The target is a bacterial DsrE family protein.

Target sequence: MNKKCLHILWVNDNPVTAENMVFMYATNSLLKGWWEEVHLILWGATVKLICEDVKLQGLLKKFHDAGGHVSACRKCAENLGVFEQIEKLEGVDEVFYIGEAFTKILKDDEKLITI

Starting nanobody, numbered sequentially along the chain: QVQLQESGGGLVQAGGSLRLSCTTSGFTSTSYVMSWFRQAPGEEREFVGAITVKGGRTDYADSVKGRFTISRDNAKNTFYLQMNSLKTEDTAVYYCAKGAYLYSRDLSESDAYWGQGTQVTVSS

Folding the sequences together gives this model.
């Protein structure tokens, strides 16, 4: 378990919330040293949202450039028809079947917030 | 079919260097992490380090930081582990793996792929 790492499960596809909470907190946490590691997990509708919203794509790249790690649910990308898009998106590190990894995050009692 | 093949293992004196290779084939994705693990006899498999394929971002176990470097050659579908300042405790079978969540340091995914391993022996 890494107590210096925050995992953010990002499921809420409201772009106002994405800009004003998710990316604001995630990127500032890294830039200000509040967390040593921040892992953003795109699951559900946000996988499609990030492929369609250019402003959020810019915020994603800023988060990634600040040292953030970005994972996306492959099954969601396939179901929503955006797998090839999310695979090529700048700032996305992993696109995979995330269920077992997420279960381990929960079982290891790692720091996780869901938005 | 995804395949991973490690190579480059061998016998080396302490303080020496060795470069391992992991040749990959059958991958249909570019958004993944490649990891190196090692296992000494009678011990559990231990995380060594990882690299994100798209961004080249690396992470290392504390025991190897500053001595080991992971790199990639996308044109050759090959990942490397450069091991410098080797110690006898680095003796192990080294594996490359695909599908690791970079920061979990454990492969808990049923869809993870492993190579067959290559032996590294560091003599005093």
């Amino acid at each position: 378990m890494n107590k210096k790492c925050l995992h953010i499960l990002w499921v809420n596809d409201n772009p106002v919330t994405a800009e004003n909470m998710v990316f604001m907190y995630a990127t500032n946490s890294l830039l200000k040293g509040w967390w040593e590691e921040v892992h953003l997990i795109l699951w559900g509708a946000t996988v499609k949202l990030i492929c369609e919203d250019v402003k959020l794509q810019g915020l994603l790249k800023k988060f990634h450039d600040a040292g953030g790690h970005v994972s996306a649910c492959r099954k969601c990308a396939e179901n929503l028809g955006v797998f090839e898009q999310i695979e090529k998106l700048e700032g996305v590190d992993e696109v995979f079947y995330i269920g077992e990894a997420f279960t381990k995050i929960l079982k290891d009692d790692e720091k996780l917030i869901t938005i | 079919q995804v395949q991973l093949q490690e190579s480059g293992g061998g016998l080396v004196q302490a303080g020496g260097s060795l470069r391992l290779s992991c040749t990959t084939s059958g991958f249909t994705s570019t958004s993944y992490v490649m990891s190196w693990f090692r296992q000494a006899p009678g011990e559990e498999r231990e995380f060594v380090g990882a690299i994100t394929v798209k961004g080249g971002r690396t992470d290392y176990a504390d025991s190897v930081k500053g001595r080991f470097t992971i790199s990639r050659d996308n044109a050759k579908n090959t990942f490397y582990l450069q091991m410098n300042s080797l110690k006898t405790e680095d003796t192990a079978v080294y594996y490359c793996a695909k599908g690791a969540y970079l920061y979990s340091r454990d492969l808990s995914e049923s869809d993870a792929y492993w190579g067959q391993g290559t032996q590294v022996t560091v003599s005093s």

All structures and binding outcomes here are computed, not measured.

The first step is Ser31Asn in CDR1, for which predicted binding is far lower than for the starting design. Ser31 hydrogen-bonds to the backbone of target Glu87, rests against Glu94 and Val95, and pairs its backbone with that of Val95. The variant cannot be placed reliably, so the cause is unclear. The starting design remains the incumbent, the best design so far.

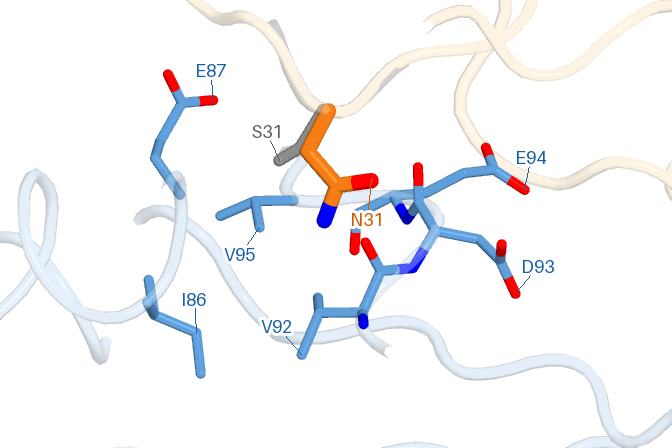
Ser31Asn is overlaid on the earlier pose near target Glu87, Glu94 and Val95, with the old side chain gray, the new one orange and target residues blue. Only one of the repeated predictions is pictured each time, with dashes for its possible hydrogen bonds; only those that persist from model to model count as bonds in the text.

In models of the complex, the Ser29Leu variant binds less favorably than the incumbent. Ser29, in CDR1, hydrogen-bonds to target Glu87. Leucine has no hydroxyl to offer that carboxylate, a plausible explanation, although the variant's pose is uncertain.

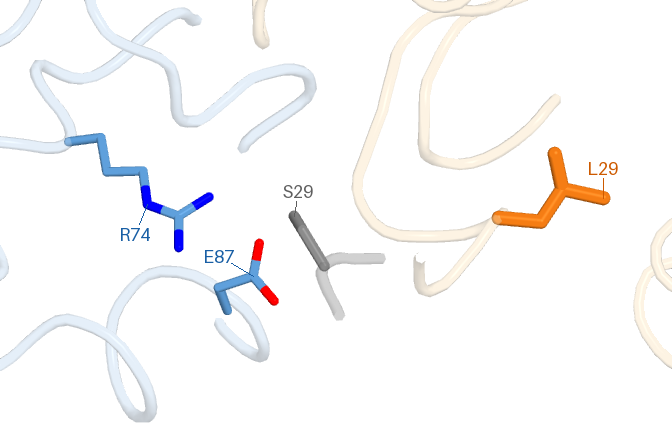
Ser29Leu is overlaid on the earlier pose near target Arg74 and Glu87.

Gly55Tyr, in CDR2, gives tighter computed binding. Glycine makes no lasting contact, whereas tyrosine lies against target His64, Gly91 and Asp93 and hydrogen-bonds to the Gly91 backbone. Binder Arg57 also gains contact with target His69. The added packing appears to outweigh hydrogen bonds lost elsewhere to target Glu87 and His64. This variant becomes the incumbent.

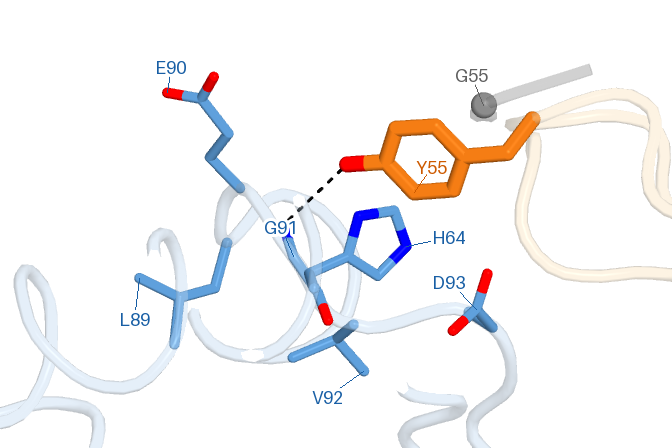
Gly55Tyr is shown with target His64, Gly91 and Asp93.

With Thr52Arg, also in CDR2, predicted binding goes down. Threonine only grazes target Glu94, while arginine forms a salt bridge with Asp93, meets His69 and bonds to the Gly68 backbone. However, the pose shifts and binder Arg57 loses those same interactions, suggesting that the arginines compete for one site. Thr52 stays.

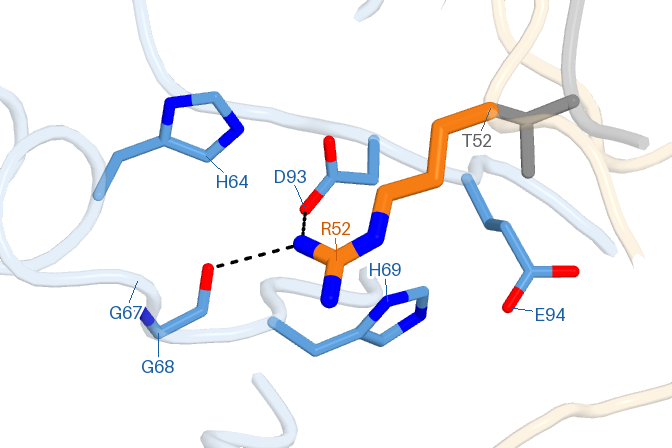
Thr52Arg is shown with target Gly68, His69 and Asp93.

The modelled effect of Arg57Tyr is strongly unfavorable. This CDR2 arginine hydrogen-bonds to target His64 and the backbones of Gly67 and Gly68, lies against His69 and pairs with Asp93. No dependable pose emerges for the variant, but a rigid, neutral ring seems a poor replacement for a flexible, charged hydrogen-bond donor.

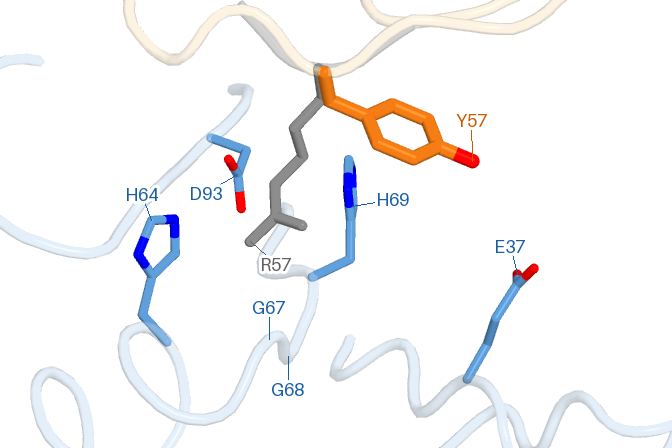
Arg57Tyr is overlaid on the earlier pose near target His64, Gly67, Gly68 and Asp93.

For Ala100Glu, in CDR3, predicted binding is about steady. Both side chains touch target Phe96, and the added carboxylate finds no partner. The incumbent keeps alanine.

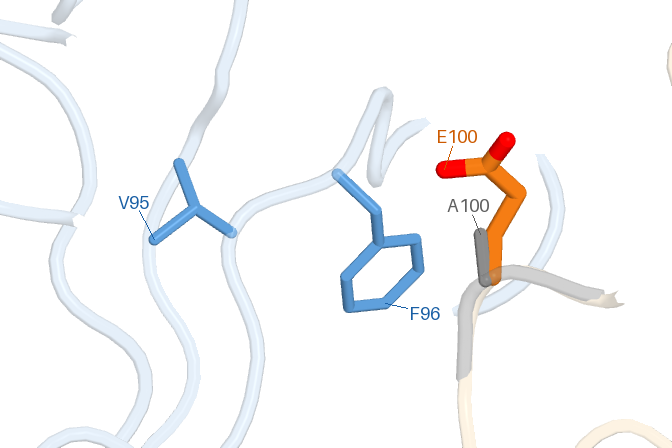
Ala100Glu is shown with target Val95 and Phe96.

The Leu102Phe variant is modelled to bind more favorably than the incumbent. Either residue at this CDR3 position sits against target His69 and makes a backbone hydrogen bond to Glu94, but an aromatic ring may fit the flat histidine better. Elsewhere, binder Ser31 regains its bond to target Glu87 and binder Asp106 its salt bridge to target Lys104, while binder Ala100 leaves target Phe96. Phe102 is carried forward.

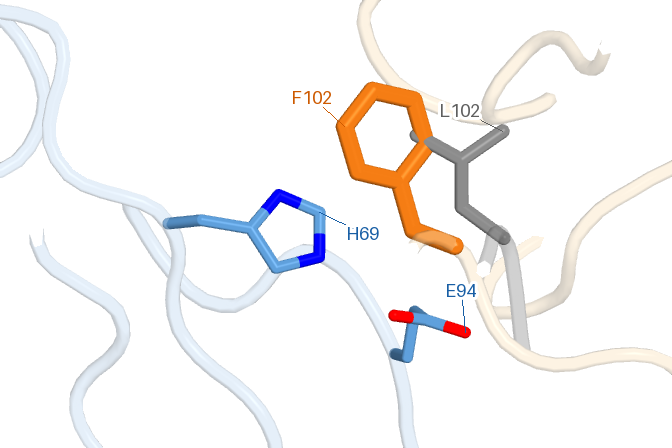
Leu102Phe is shown with target His69 and Glu94.

Ala100Gly leaves computed binding essentially unaltered. Alanine now only brushes target Glu94, and glycine barely reaches Glu94 and Phe96, so the methyl group seems to contribute little. The incumbent stands.

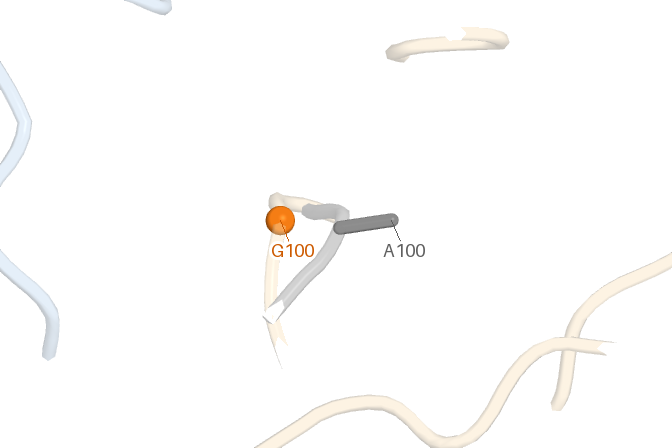
Ala100Gly is shown, with no target residue near enough to draw.

When Ala100Gly, Asp106Gly and Ala112Gly are made together in CDR3, predicted binding goes up. The contacts do not explain why: position 100 still skims target Glu94, position 106 gives up its salt bridge with target Lys104, and position 112 has no stable contact before or after. Glycines may let the loop settle more comfortably, but no single substitution can be credited. All three enter the incumbent.

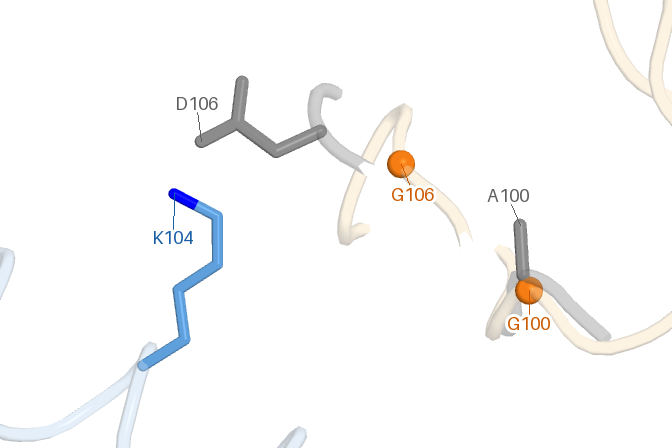
Asp106Gly and Ala100Gly are shown with target Lys104.

The expected effect of Asp111Phe, in CDR3, is unfavorable for binding. Aspartate lightly touches target Tyr97, and phenylalanine finds no lasting partner. Despite contacts gained elsewhere, binder Ser108 and Glu109 lose their hydrogen bonds to target Glu100, which may account for the decline.

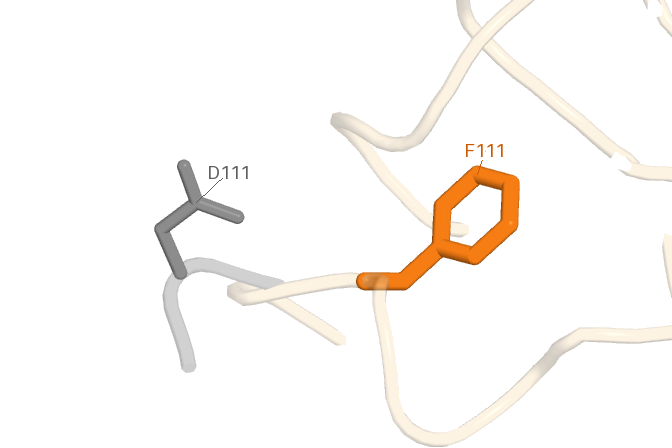
Asp111Phe is shown with the old binder overlaid on the new pose and no target residue near enough to draw.

For Arg57Lys, predicted binding holds roughly level. In this incumbent, arginine only skirts target Glu37, Gly67, Gly68 and His69, while lysine hydrogen-bonds to His69. Either long, positive side chain appears acceptable, and arginine is retained.

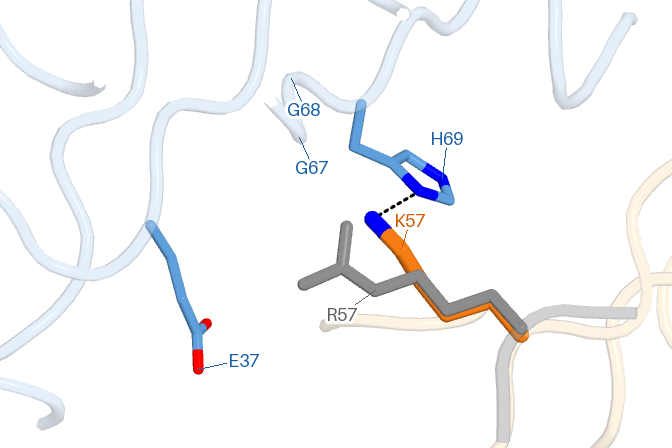
Arg57Lys is shown with target Glu37, Gly67, Gly68 and His69.

In the modelled complex, the Gly100Arg variant binds far less favorably than the incumbent. Where glycine hardly meets the target, arginine forms a salt bridge with target Glu100, but binder Ser108 and Glu109 lose their hydrogen bonds to that same residue. As with Thr52Arg, an attractive new charge pair seems to displace more useful interactions.

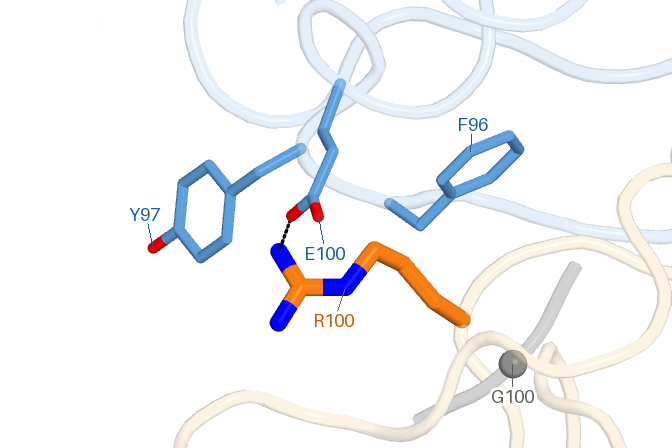
Gly100Arg is shown with target Phe96, Tyr97 and Glu100.

The reversion Phe102Leu gives weaker computed binding. Leucine still meets target His69 but loses the backbone hydrogen bond to Glu94, and new contacts from binder Arg57 do not compensate. Phenylalanine stays, now favored over leucine in two backgrounds.

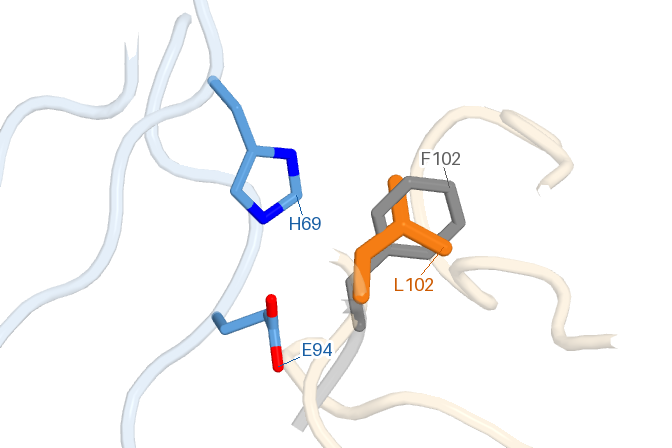
Phe102Leu is shown with target His69 and Glu94.

With Ser31Asp and Val33Tyr in CDR1 and Tyr103Phe in CDR3, predicted binding drops sharply. In the incumbent, Ser31 contacts target Glu87, Glu94 and Val95, Val33 rests on target Glu94, and Tyr103 covers target Cys5, His7, His39 and His69. Charge repulsion at 31, crowding at 33 or the missing hydroxyl at 103 could each matter, but the variant has no reliable pose and the effects cannot be separated.

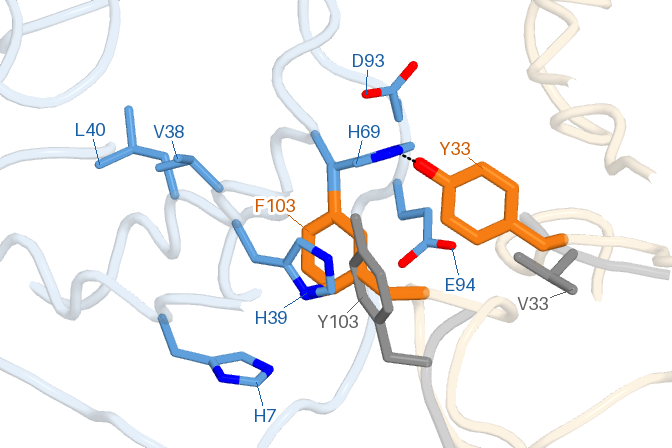
Tyr103Phe and Val33Tyr are shown with target His7, His39, His69 and Glu94.

Arg57Tyr, repeated on the present incumbent, is again predicted to be strongly unfavorable. Tyrosine now settles against target His64, replacing arginine's glancing contacts. Those contacts do not explain so large a loss, though lysine's tolerance suggests that positive charge matters.

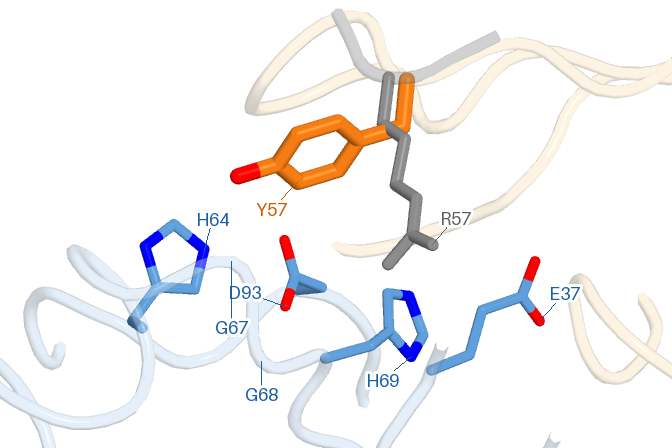
Arg57Tyr is shown with target Glu37, His64, His69 and Asp93.

For Tyr32Lys, in CDR1, predicted binding is much lower. Tyrosine scarcely touches target Asp93, and lysine gains a salt bridge with Glu87. Binder Arg57 gains bonds too, yet Ser31 loses its backbone pairing with target Val95, Val33 leaves target Glu94, and Tyr55 no longer packs against target Gly91. Tyr32 may therefore help hold its neighbors in position.

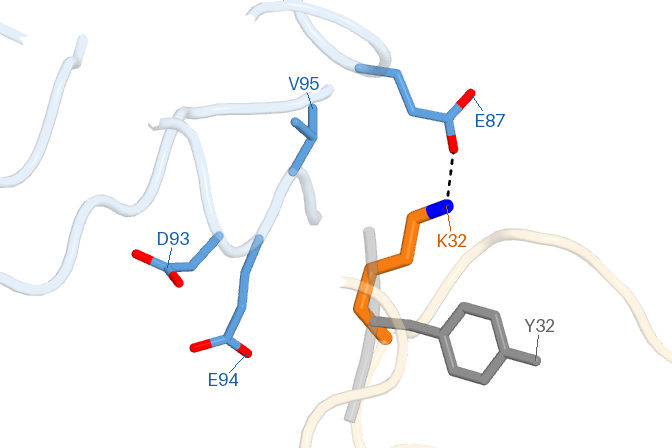
Tyr32Lys is shown with target Glu87, Asp93, Glu94 and Val95.

The Arg57Leu variant is modelled to bind much less favorably than the incumbent. It yields no trustworthy pose to compare with arginine's light contacts around target Glu37 and His69. Leucine, like tyrosine, removes the charge that lysine preserves, consistent with a preference for a cation near target Glu37 and Asp93.

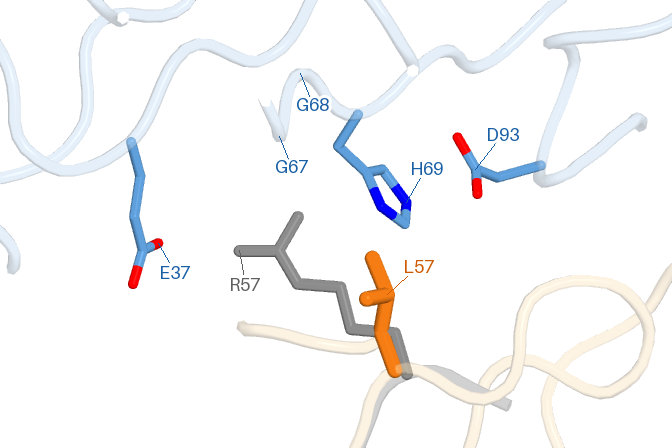
Arg57Leu is overlaid on the earlier pose near target Glu37, His69 and Asp93.

Ser31His leaves computed binding about the same. Histidine keeps serine's packing and its backbone pairing with target Val95, and adds contact and a hydrogen bond with target Val92. Binder Lys54 loses its own bond to that residue, so the gains, including some at binder Arg57, may be offset. Size alone evidently cannot explain the earlier asparagine result. Serine is kept.

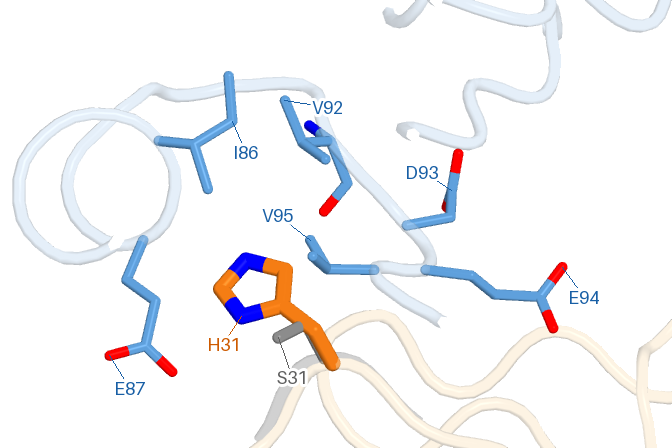
Ser31His is shown with target Glu87, Val92, Glu94 and Val95.

The best design overall carries Gly55Tyr, Ala100Gly, Leu102Phe, Asp106Gly and Ala112Gly. It is predicted to bind far better than the starting nanobody, with moderate confidence in the modelled interface.

Final sequence: QVQLQESGGGLVQAGGSLRLSCTTSGFTSTSYVMSWFRQAPGEEREFVGAITVKYGRTDYADSVKGRFTISRDNAKNTFYLQMNSLKTEDTAVYYCAKGGYFYSRGLSESDGYWGQGTQVTVSS

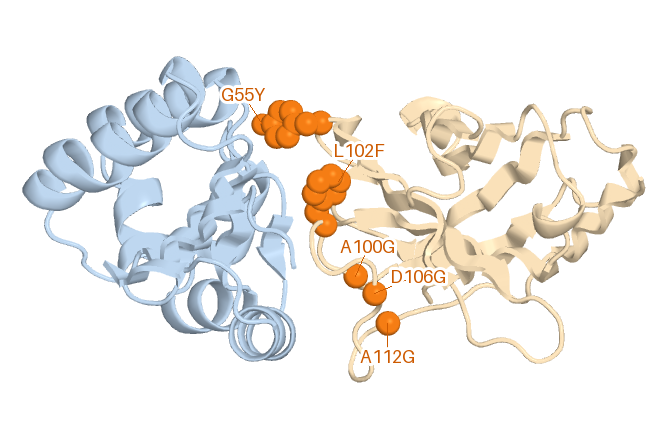
The final complex is shown with the target pale blue, the binder pale orange and side chains that differ from the start as orange spheres.

Against this target, the predictions favor aromatic side chains on the histidine-rich surface: tyrosine at binder position 55 against target His64, Gly91 and Asp93, and phenylalanine at 102 against target His69. Binder Tyr103 covers target Cys5, His7, His39 and His69, and binder Tyr101 meets target Phe96 and Ala101, though neither tyrosine is tested alone.

The favored polar contacts run from binder Ser29 to target Glu87, from binder Lys54 to the backbones of target Glu87, Leu89 and Val92, and from binder Ser108 and Glu109 to target Glu100. Binder position 31 pairs its backbone with target Val95 and accepts serine or histidine, with Tyr32 and Val33 alongside. Position 57 fares best with arginine or lysine, and the CDR3 glycines at 100, 106 and 112 are favored as a set.

The predictions disfavor leucine at binder position 29, asparagine at 31, lysine at 32, tyrosine or leucine at 57, and phenylalanine at 111. They also disfavor arginine at 52 or 100, where a new salt bridge comes at the expense of contacts the binder already makes.